Mutating a minibinder against an AMP-binding enzyme domain

The target is an AMP-binding enzyme C-terminal domain-containing protein from Protostomia.

Target sequence: MNYHEIFPQVRDLKNGEFLPANKHGEICVSGPGVMMGYLNNKEATDAMIDANGWLATGDIGYYDSNGYFYIVDRLKELIKYKGFQVSPSEMEDLLLTHPNIADAGVVGFPDLECGELPSAFIVLKPGKNLTVDEIRKFVAEKAAPFKKLRGPIELVSQIPRTGSGKILRRCMLSNLQEQHGCGDHSRE

Starting binder sequence: SKEREKTLKEFKEILSQLDELMEEVEEFGLSRILFRMLFELKNQVANQYEAFKNGDYDPFGGMSIDDIIEIIKEDVDELKEKVDKAKKNQ

Predicted complex (target, then binder):
């Protein structure tokens, strides 16, 4: 047994099941090399590795029929607005401080001039009301100017998540692009 | 080069201005939200400064480094205005 080996697999973003060749999903790794990287922080290591010994890398990719792996994107990629980096998770945490918001997901929406615009799905608490403009103002009053929600904001019934509870930001982006168009100006 | 030194100086001046605003927020007992906004902007500017200084800065989307500096200055001016208003309302 080679204790330095790392074994990659690709998992479906929706259900966490292993995917066959040429299907895009999250790249996960296992093997003795993974465990050795976290020896000084056992609590963090145990929280990051699932019951079957797999660590999710945060990269989106696939493997071909010859077994070569290709990284296509990062699941946790920071939103890049005009050279600023905006953390989706930090923005989600801020949004969750609003008394009328039950859940939030944040993603970068492509923009020709700015790179990406911070954008959100918002789930309201039952019986509560909040407009898109009020959400934008709430963020503008509490976050540095570069973190403003300049992209689309959608009120939704739920945030798409894996079985482990991770937000499926690519699903969010796909839905936003379908409704608002990816690079609307280029479609015409 | 002469333009590189000018850009490094502008980054340093911006970082100094942000430190002064953070000190004003603390001195006048202004809101923790204002302090956090200033601190977050300072961290972004410091990261860009270090990347530029080390030659690792990758110009964004066809924007020049001067354009990026102007965008940063606009954000600083917006926060300065918030600090000044908060002091007036003390």
């Amino acid at each position: 047994m080679n204790y330095h080996e790392i074994f990659p697999q690709v998992r479906d973003l929706k259900n966490g099941e292993f995917l066959p060749a040429n299907k895009h999903g999250e790249i996960c790794v296992s093997g003795p090399g993974v465990m050795m990287g976290y020896l000084n922080n056992k609590e963090a290591t145990d929280a990051m590795i699932d019951a079957n010994g797999w660590l999710a890398t945060g990269d989106i990719g696939y493997y071909d029929s010859n077994g070569y792996f290709y990284i296509v994107d990062r699941l946790k990629e920071l939103i890049k607005y005009k050279g600023f980096q905006v953390s989706p998770s930090e923005m989600e945490d801020l949004l969750l401080t609003h008394p009328n918001i039950a859940d939030a997901g944040v993603v970068g929406f492509p923009d020709l001039e700015c790179g990406e615009l911070p954008s959100a799905f918002i789930v309201l608490k039952p019986g509560k009301n909040l407009t898109v403009d009020e959400i934008r103002k709430f963020v503008a009053e509490k976050a540095a100017p570069f973190k403003k929600l300049r992209g689309p904001i959608e009120l939704v019934s739920q945030i798409p998540r894996t079985g482990s509870g991770k937000i499926l930001r690519r699903c969010m982006l796909s839905n936003l692009q379908e409704q608002h168009g990816c690079g609307d100006h280029s479609r015409e | 080069s002469k333009e590189r030194e000018k850009t490094l100086k502008e980054f340093k001046e911006i970082l100094s201005q942000l430190d002064e605003l953070m000190e004003e927020v603390e001195e006048f007992g202004l809101s923790r939200i204002l302090f956090r906004m200033l601190f977050e902007l300072k961290n972004q500017v410091a990261n860009q400064y270090e990347a530029f200084k080390n030659g690792d800065y990758d110009p964004f989307g066809g924007m020049s480094i001067d354009d990026i500096i102007e965008i940063i200055k606009e954000d600083v001016d917006e926060l300065k205005e918030k600090v000044d208003k908060a002091k007036k309302n003390q």

All structures here are computer models of the binder with its target, and the outcomes are predictions drawn from them, not measurements.

Step 1 makes M37Y/E40V/E78Y in the starting design, the current lead. The variant is expected to be a much weaker binder and has no reliable modeled position on the target. In the lead, binder M37 lies along target residues E141 to A144, while binder E40 and E78 form salt bridges with target K147 and K148. Neither valine nor tyrosine can replace that charge pairing, a plausible cost.

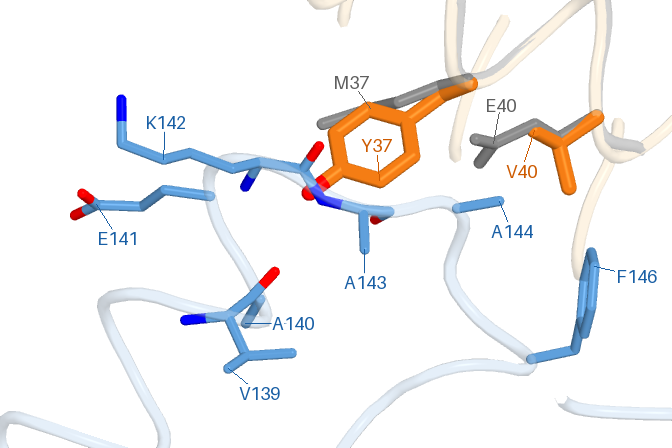
M37Y/E40V on the lead's pose near target E141 to F146, with old side chains gray, new ones orange and target residues blue. Each close-up shows one of several predicted models, with close polar atoms joined by dashes; some don't hold up in repeat predictions, and the text doesn't count them.

Step 2 tries I33F/E78D, and a far weaker binder is expected, with its placement uncertain. Binder I33 originally rests against target K142, where phenylalanine would need more room. Aspartate keeps the charge of binder E78 but is shorter, so it may struggle to touch target P145 and still reach K148.

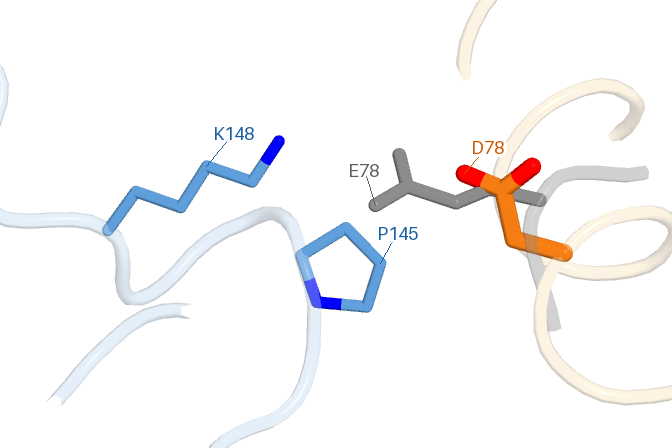
E78D beside target P145 and K148.

In step 3, E40R/L41I is expected to make the binder much weaker. No dependable complex emerges. Arginine puts a positive charge where binder E40 paired with target K147. Isoleucine is as hydrophobic as binder L41, but it branches closer to the backbone and may fit differently against target F84 and F146.

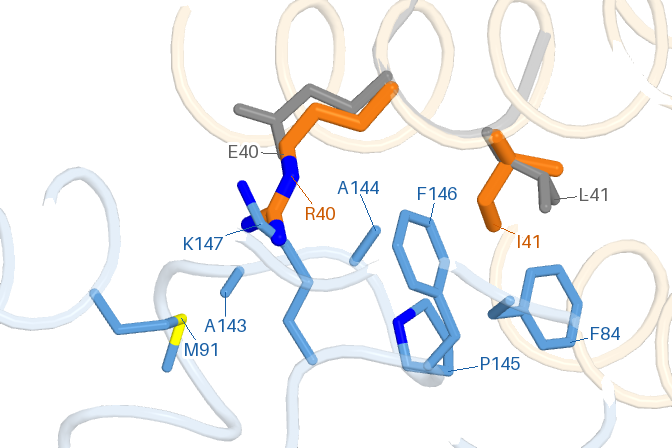
E40R/L41I on the lead's pose near target F84, F146 and K147.

Step 4 introduces F60Q/I71K/E78T, for an expected weaker binder that cannot be placed with confidence. In the lead, binder loop residue F60 covers target K82, G83, C114 and G115, and binder I71 also touches target K82. The mutations remove the ring, put a lysine near a lysine and give up the charge facing target K148. Any of these could matter.

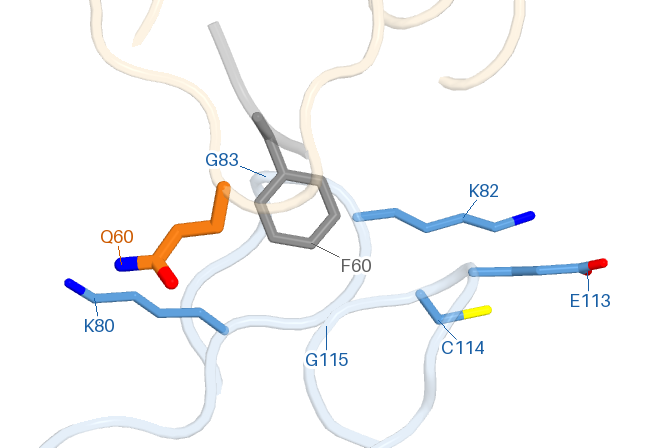
F60Q on the lead's pose near target K82, G83, C114 and G115.

With I33F/Q44Y/E78D, step 5 is expected to give a much weaker binder, again without a trustworthy structure. Binder Q44 lies against target F84 and F146 and hydrogen bonds to the backbone of Q85, a geometry tyrosine is unlikely to copy. However, the other mutations fare badly on their own in step 2, so this says little about Q44Y.

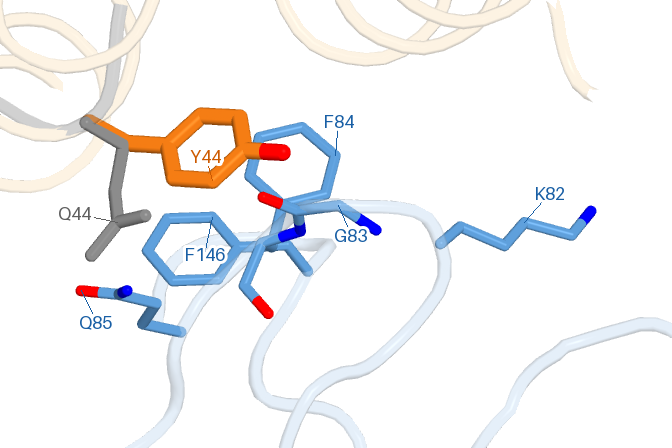
Q44Y on the lead's pose near target F84, Q85 and F146.

Step 6 combines M37Y/I71V/I72V. This variant is expected to be a far weaker binder, and its docking is unresolved. Valine shortens binder I71, which meets target K82, and binder I72, which only grazes target F84. As in step 1, a rigid ring replaces the flexible methionine beside target E141 to A144, where it may be too bulky.

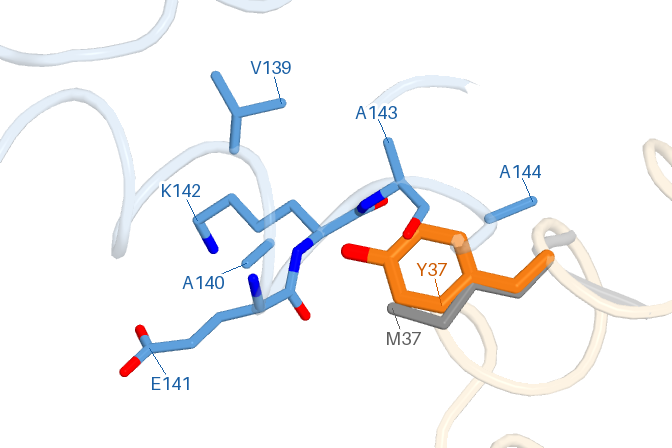
M37Y on the lead's pose beside target E141 to A144.

Step 7 tests F60H/L79H, which is expected to yield a much weaker binder. No convincing arrangement is found. Histidine is more polar than either original residue, so it may be a poorer partner for the target surface around K82 and G83, and for the nonpolar ring of target P145, which binder L79 touches.

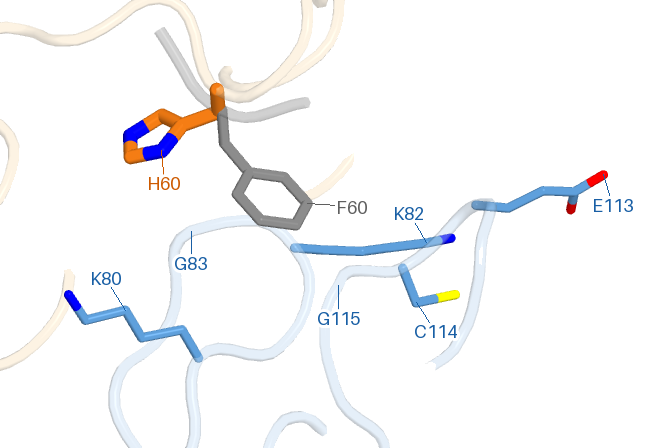
F60H on the lead's pose near target K82, G83, C114 and G115.

For step 8, L41Y/D75I, the expectation is a far weaker binder with no settled binding mode. Replacing binder D75 with isoleucine looks reasonable beside target P145, since it removes a charge from a nonpolar contact. Tyrosine, though, may crowd the space that binder L41 fills against target F84 and F146. The two effects cannot be separated.

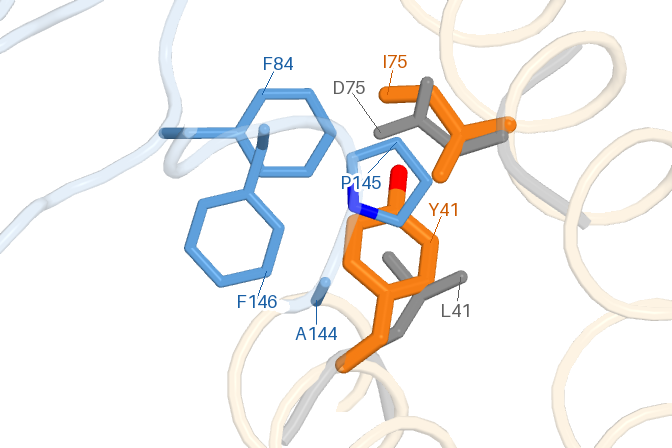
L41Y/D75I on the lead's pose near target F84, P145 and F146.

Step 9 makes M37L/L41V/F60M, and the product is expected to be a much weaker binder, of uncertain orientation. All the replacements are hydrophobic, but they change the shapes presented to target E141 to A144, to F84 and F146, and to K82 and G83. Conserving hydrophobicity apparently does not conserve fit.

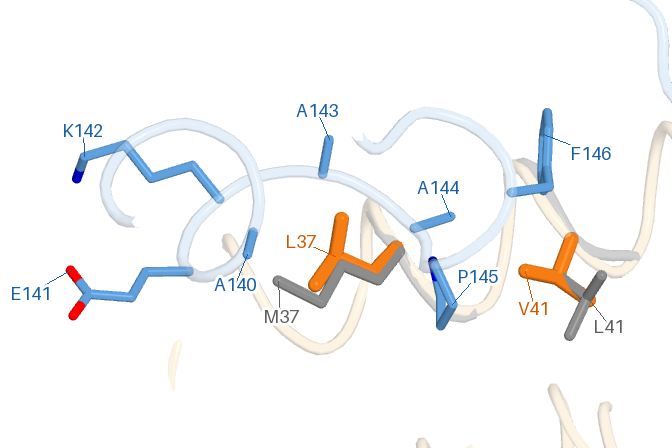
M37L/L41V on the lead's pose near target E141 to F146.

Step 10 brings in M37Q/I71N/D75F. The variant is expected to be a much stronger binder and becomes the current lead. Where methionine only made packing contacts, binder Q37 hydrogen bonds to the backbone of target E141, K142 and A143 while still lying against A143 and A144. This stretch ends a target helix, and such ends typically expose carbonyl groups that an amide can satisfy. Binder N71 likewise adds a bond to the backbone of target K82. Binder D75 touched only target P145, whereas F75 nestles among Y81, F84, P145 and F146, an aromatic and nonpolar cluster well suited to a phenyl ring.

Elsewhere, binder E74 gains a salt bridge with target K82, and the binder's own K82 bonds to the backbone of target A140. Binder F60 leaves target C114 and G115. Since the mutations arrive together, none can take sole credit.

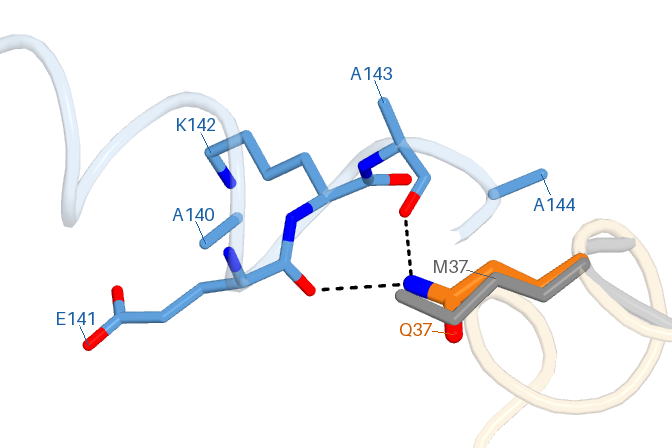
M37Q beside target E141 to A144, with the old binder laid onto the new pose.

In step 11, Q37D/F75Q is expected to produce a far weaker binder. Binder D37 bonds to the backbone of target A144 but loses the bonds to E141, K142 and A143, consistent with a shorter side chain that cannot donate to carbonyls. Binder Q75 still meets target F84 and F146, and bonds to the latter's backbone, but no longer covers Y81 or P145. Binder I33 also slips off target K142. The new hydrogen bonds seem poor compensation.

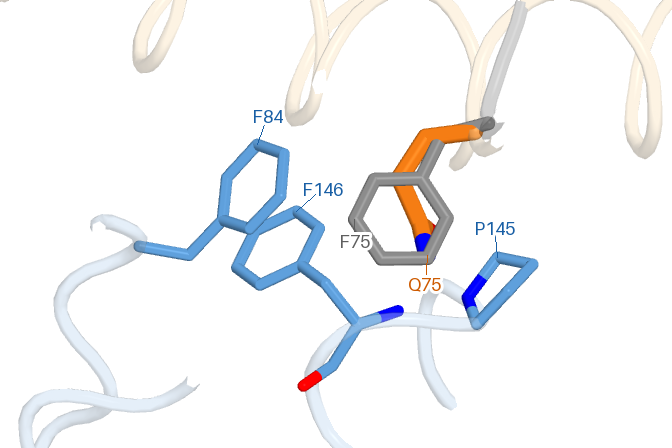
F75Q near target F84, P145 and F146, with the old binder laid onto the new pose.

Step 12 applies Q44E/L79G, and the result is expected to be a weaker binder. Binder E44 stays against target F84 and F146 but loses the bond to the Q85 backbone, perhaps because glutamate lacks the amide donor. Glycine at binder position 79 leaves almost nothing against target P145 and may also destabilize its own helix.

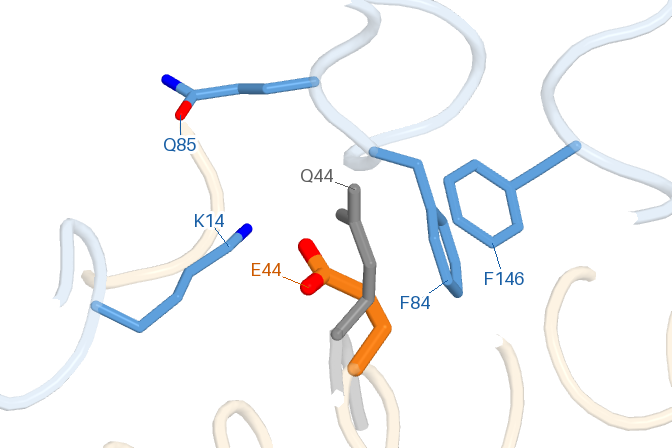
Q44E near target F84, Q85 and F146.

Step 13 makes P59K/I72R. Expected to be a stronger binder, this variant takes over as the current lead. Binder R72 keeps the isoleucine's contact with target F84 and reaches the backbone of target K82 with a hydrogen bond. Binder position 59 remains peripheral, brushing target G83 instead of K14. Meanwhile, binder N71 loses its hold on target K82 and binder Q37 its bond to target A143, so the contacts do not clearly explain the gain.

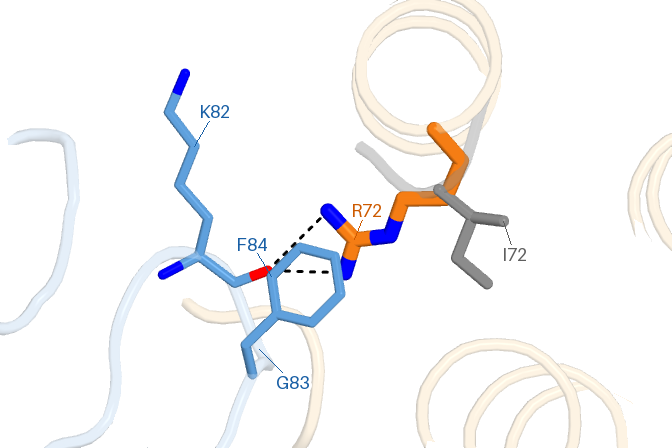
I72R beside target K82, G83 and F84.

Step 14, N47Y/F75L, is expected to give a much weaker binder. Binder N47 hardly reaches target K14, and tyrosine finds no stable contact. Binder L75 retains target F84, P145 and F146 but loses Y81, and the bond from binder Q44 to target Q85 disappears. As in step 11, a smaller side chain seems to underfill the cluster, though N47Y may contribute.

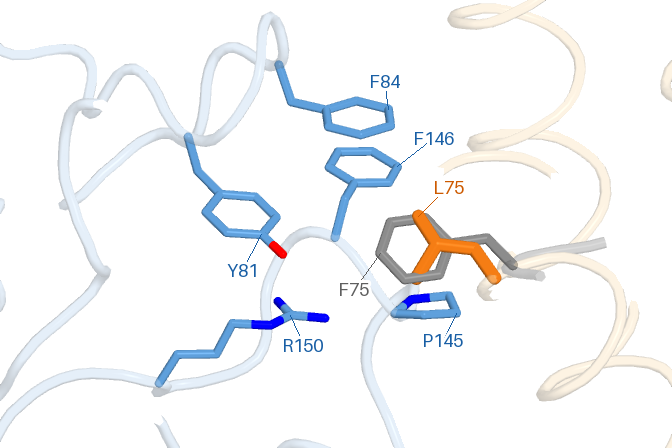
F75L among target Y81, F84, P145 and F146.

Step 15 introduces Q48H/R72A. A stronger binder is expected, and it becomes the current lead. Binder H48 preserves the glutamine's bond to the backbone of target G83 and adds packing against F84, as suits a ring that is both polar and aromatic. Binder A72 gives up the arginine's bond and scarcely touches target F84, but binder N71 regains its bond to target K82. Binder V45 and I68 now meet target F84 and G83, respectively, suggesting a closer fit. The arginine is evidently dispensable in this setting.

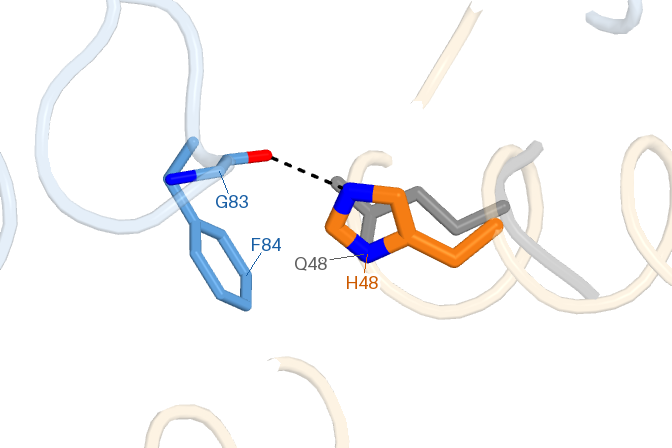
Q48H beside target G83 and F84, with the old binder laid onto the new pose.

In step 16, L41E/E50F/F75W gives what is expected to be a far weaker binder, with no reliable docked structure. Binder E41 would push a charge against target F84 and F146, and tryptophan may overfill the cluster that holds binder F75. Binder position 50 has no lasting target contact in the lead, so its role is unclear.

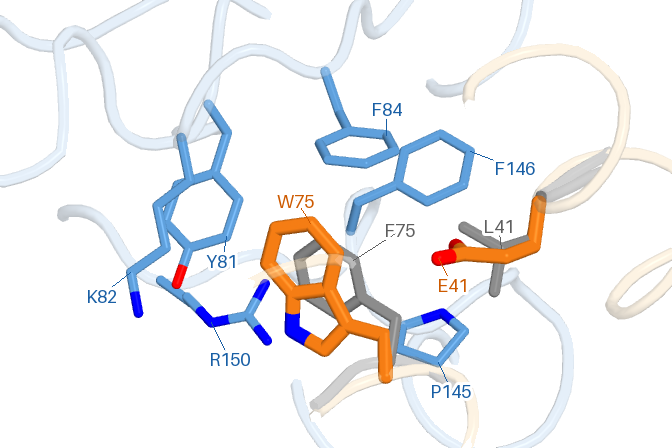
L41E/F75W on the lead's pose near target Y81, F84, P145 and F146.

Step 17 tries E74K/E78L, and the variant is expected to be a much weaker binder. At binder position 74, the salt bridge with target K82 becomes an encounter between positive charges. Binder L78 still rests on target P145 but cannot pair with K148. With the other contacts intact, electrostatics is the likely explanation.

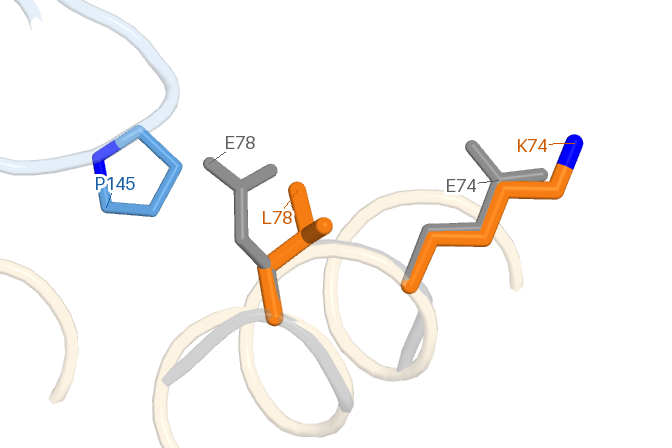
E74K/E78L with target P145, the old binder laid onto the new pose.

Step 18 makes A72S/K82I in the binder, which is expected to be neither stronger nor weaker, so the current lead stays. Serine, like alanine, only skims target F84. Binder I82 loses the lysine's bond to the backbone of target A140, and binder Q37 trades its bond to target E141 for one to A143. The bond to A140 therefore seems to contribute little.

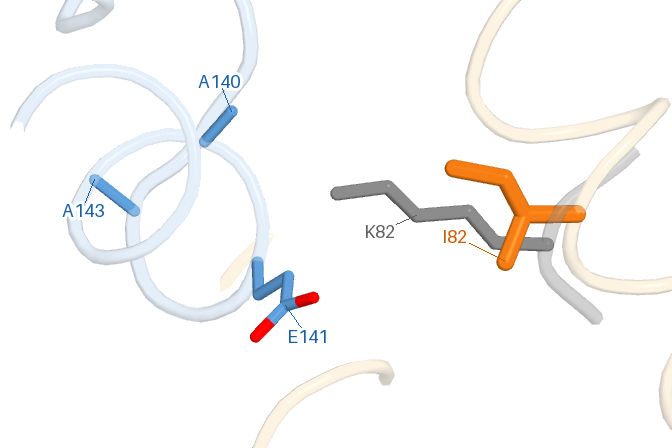
Binder K82I near target A140, E141 and A143.

The best design is the lead from step 15, carrying M37Q/Q48H/P59K/I71N/I72A/D75F relative to the start. It has a confidently modeled interface and is expected to be a much stronger binder than the starting design.

Final binder sequence: SKEREKTLKEFKEILSQLDELMEEVEEFGLSRILFRQLFELKNQVANHYEAFKNGDYDKFGGMSIDDIIENAKEFVDELKEKVDKAKKNQ

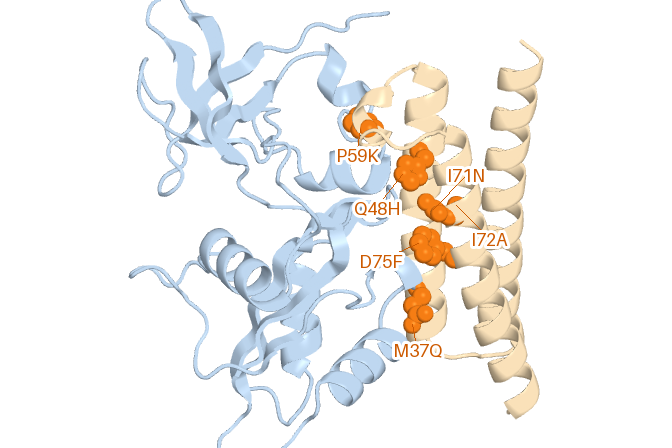
The final complex, with the target pale blue, the binder pale orange and side chains that differ from the start as orange spheres.

The predictions favor a binder whose second and third helices fit closely around target Y81, F84, P145 and F146. Phenylalanine at binder position 75 and leucine at 41 form the center, supported by V45 and L79, with I33 against target K142. Around this center, they favor neutral polar side chains that bond to the target backbone: binder Q37 to E141 and K142, Q44 to Q85, H48 to G83, and N71 to K82. Glutamates at binder positions 40, 74 and 78 complement target K147, K82 and K148. Binder positions 72 and 82 appear more tolerant.

The predictions disfavor removing or reversing those negative charges, placing acids at binder positions 37, 41 or 44, reshaping L41, and replacing F75 with a smaller or larger side chain. Because every step changes several residues, these preferences are inferences from combinations of mutations.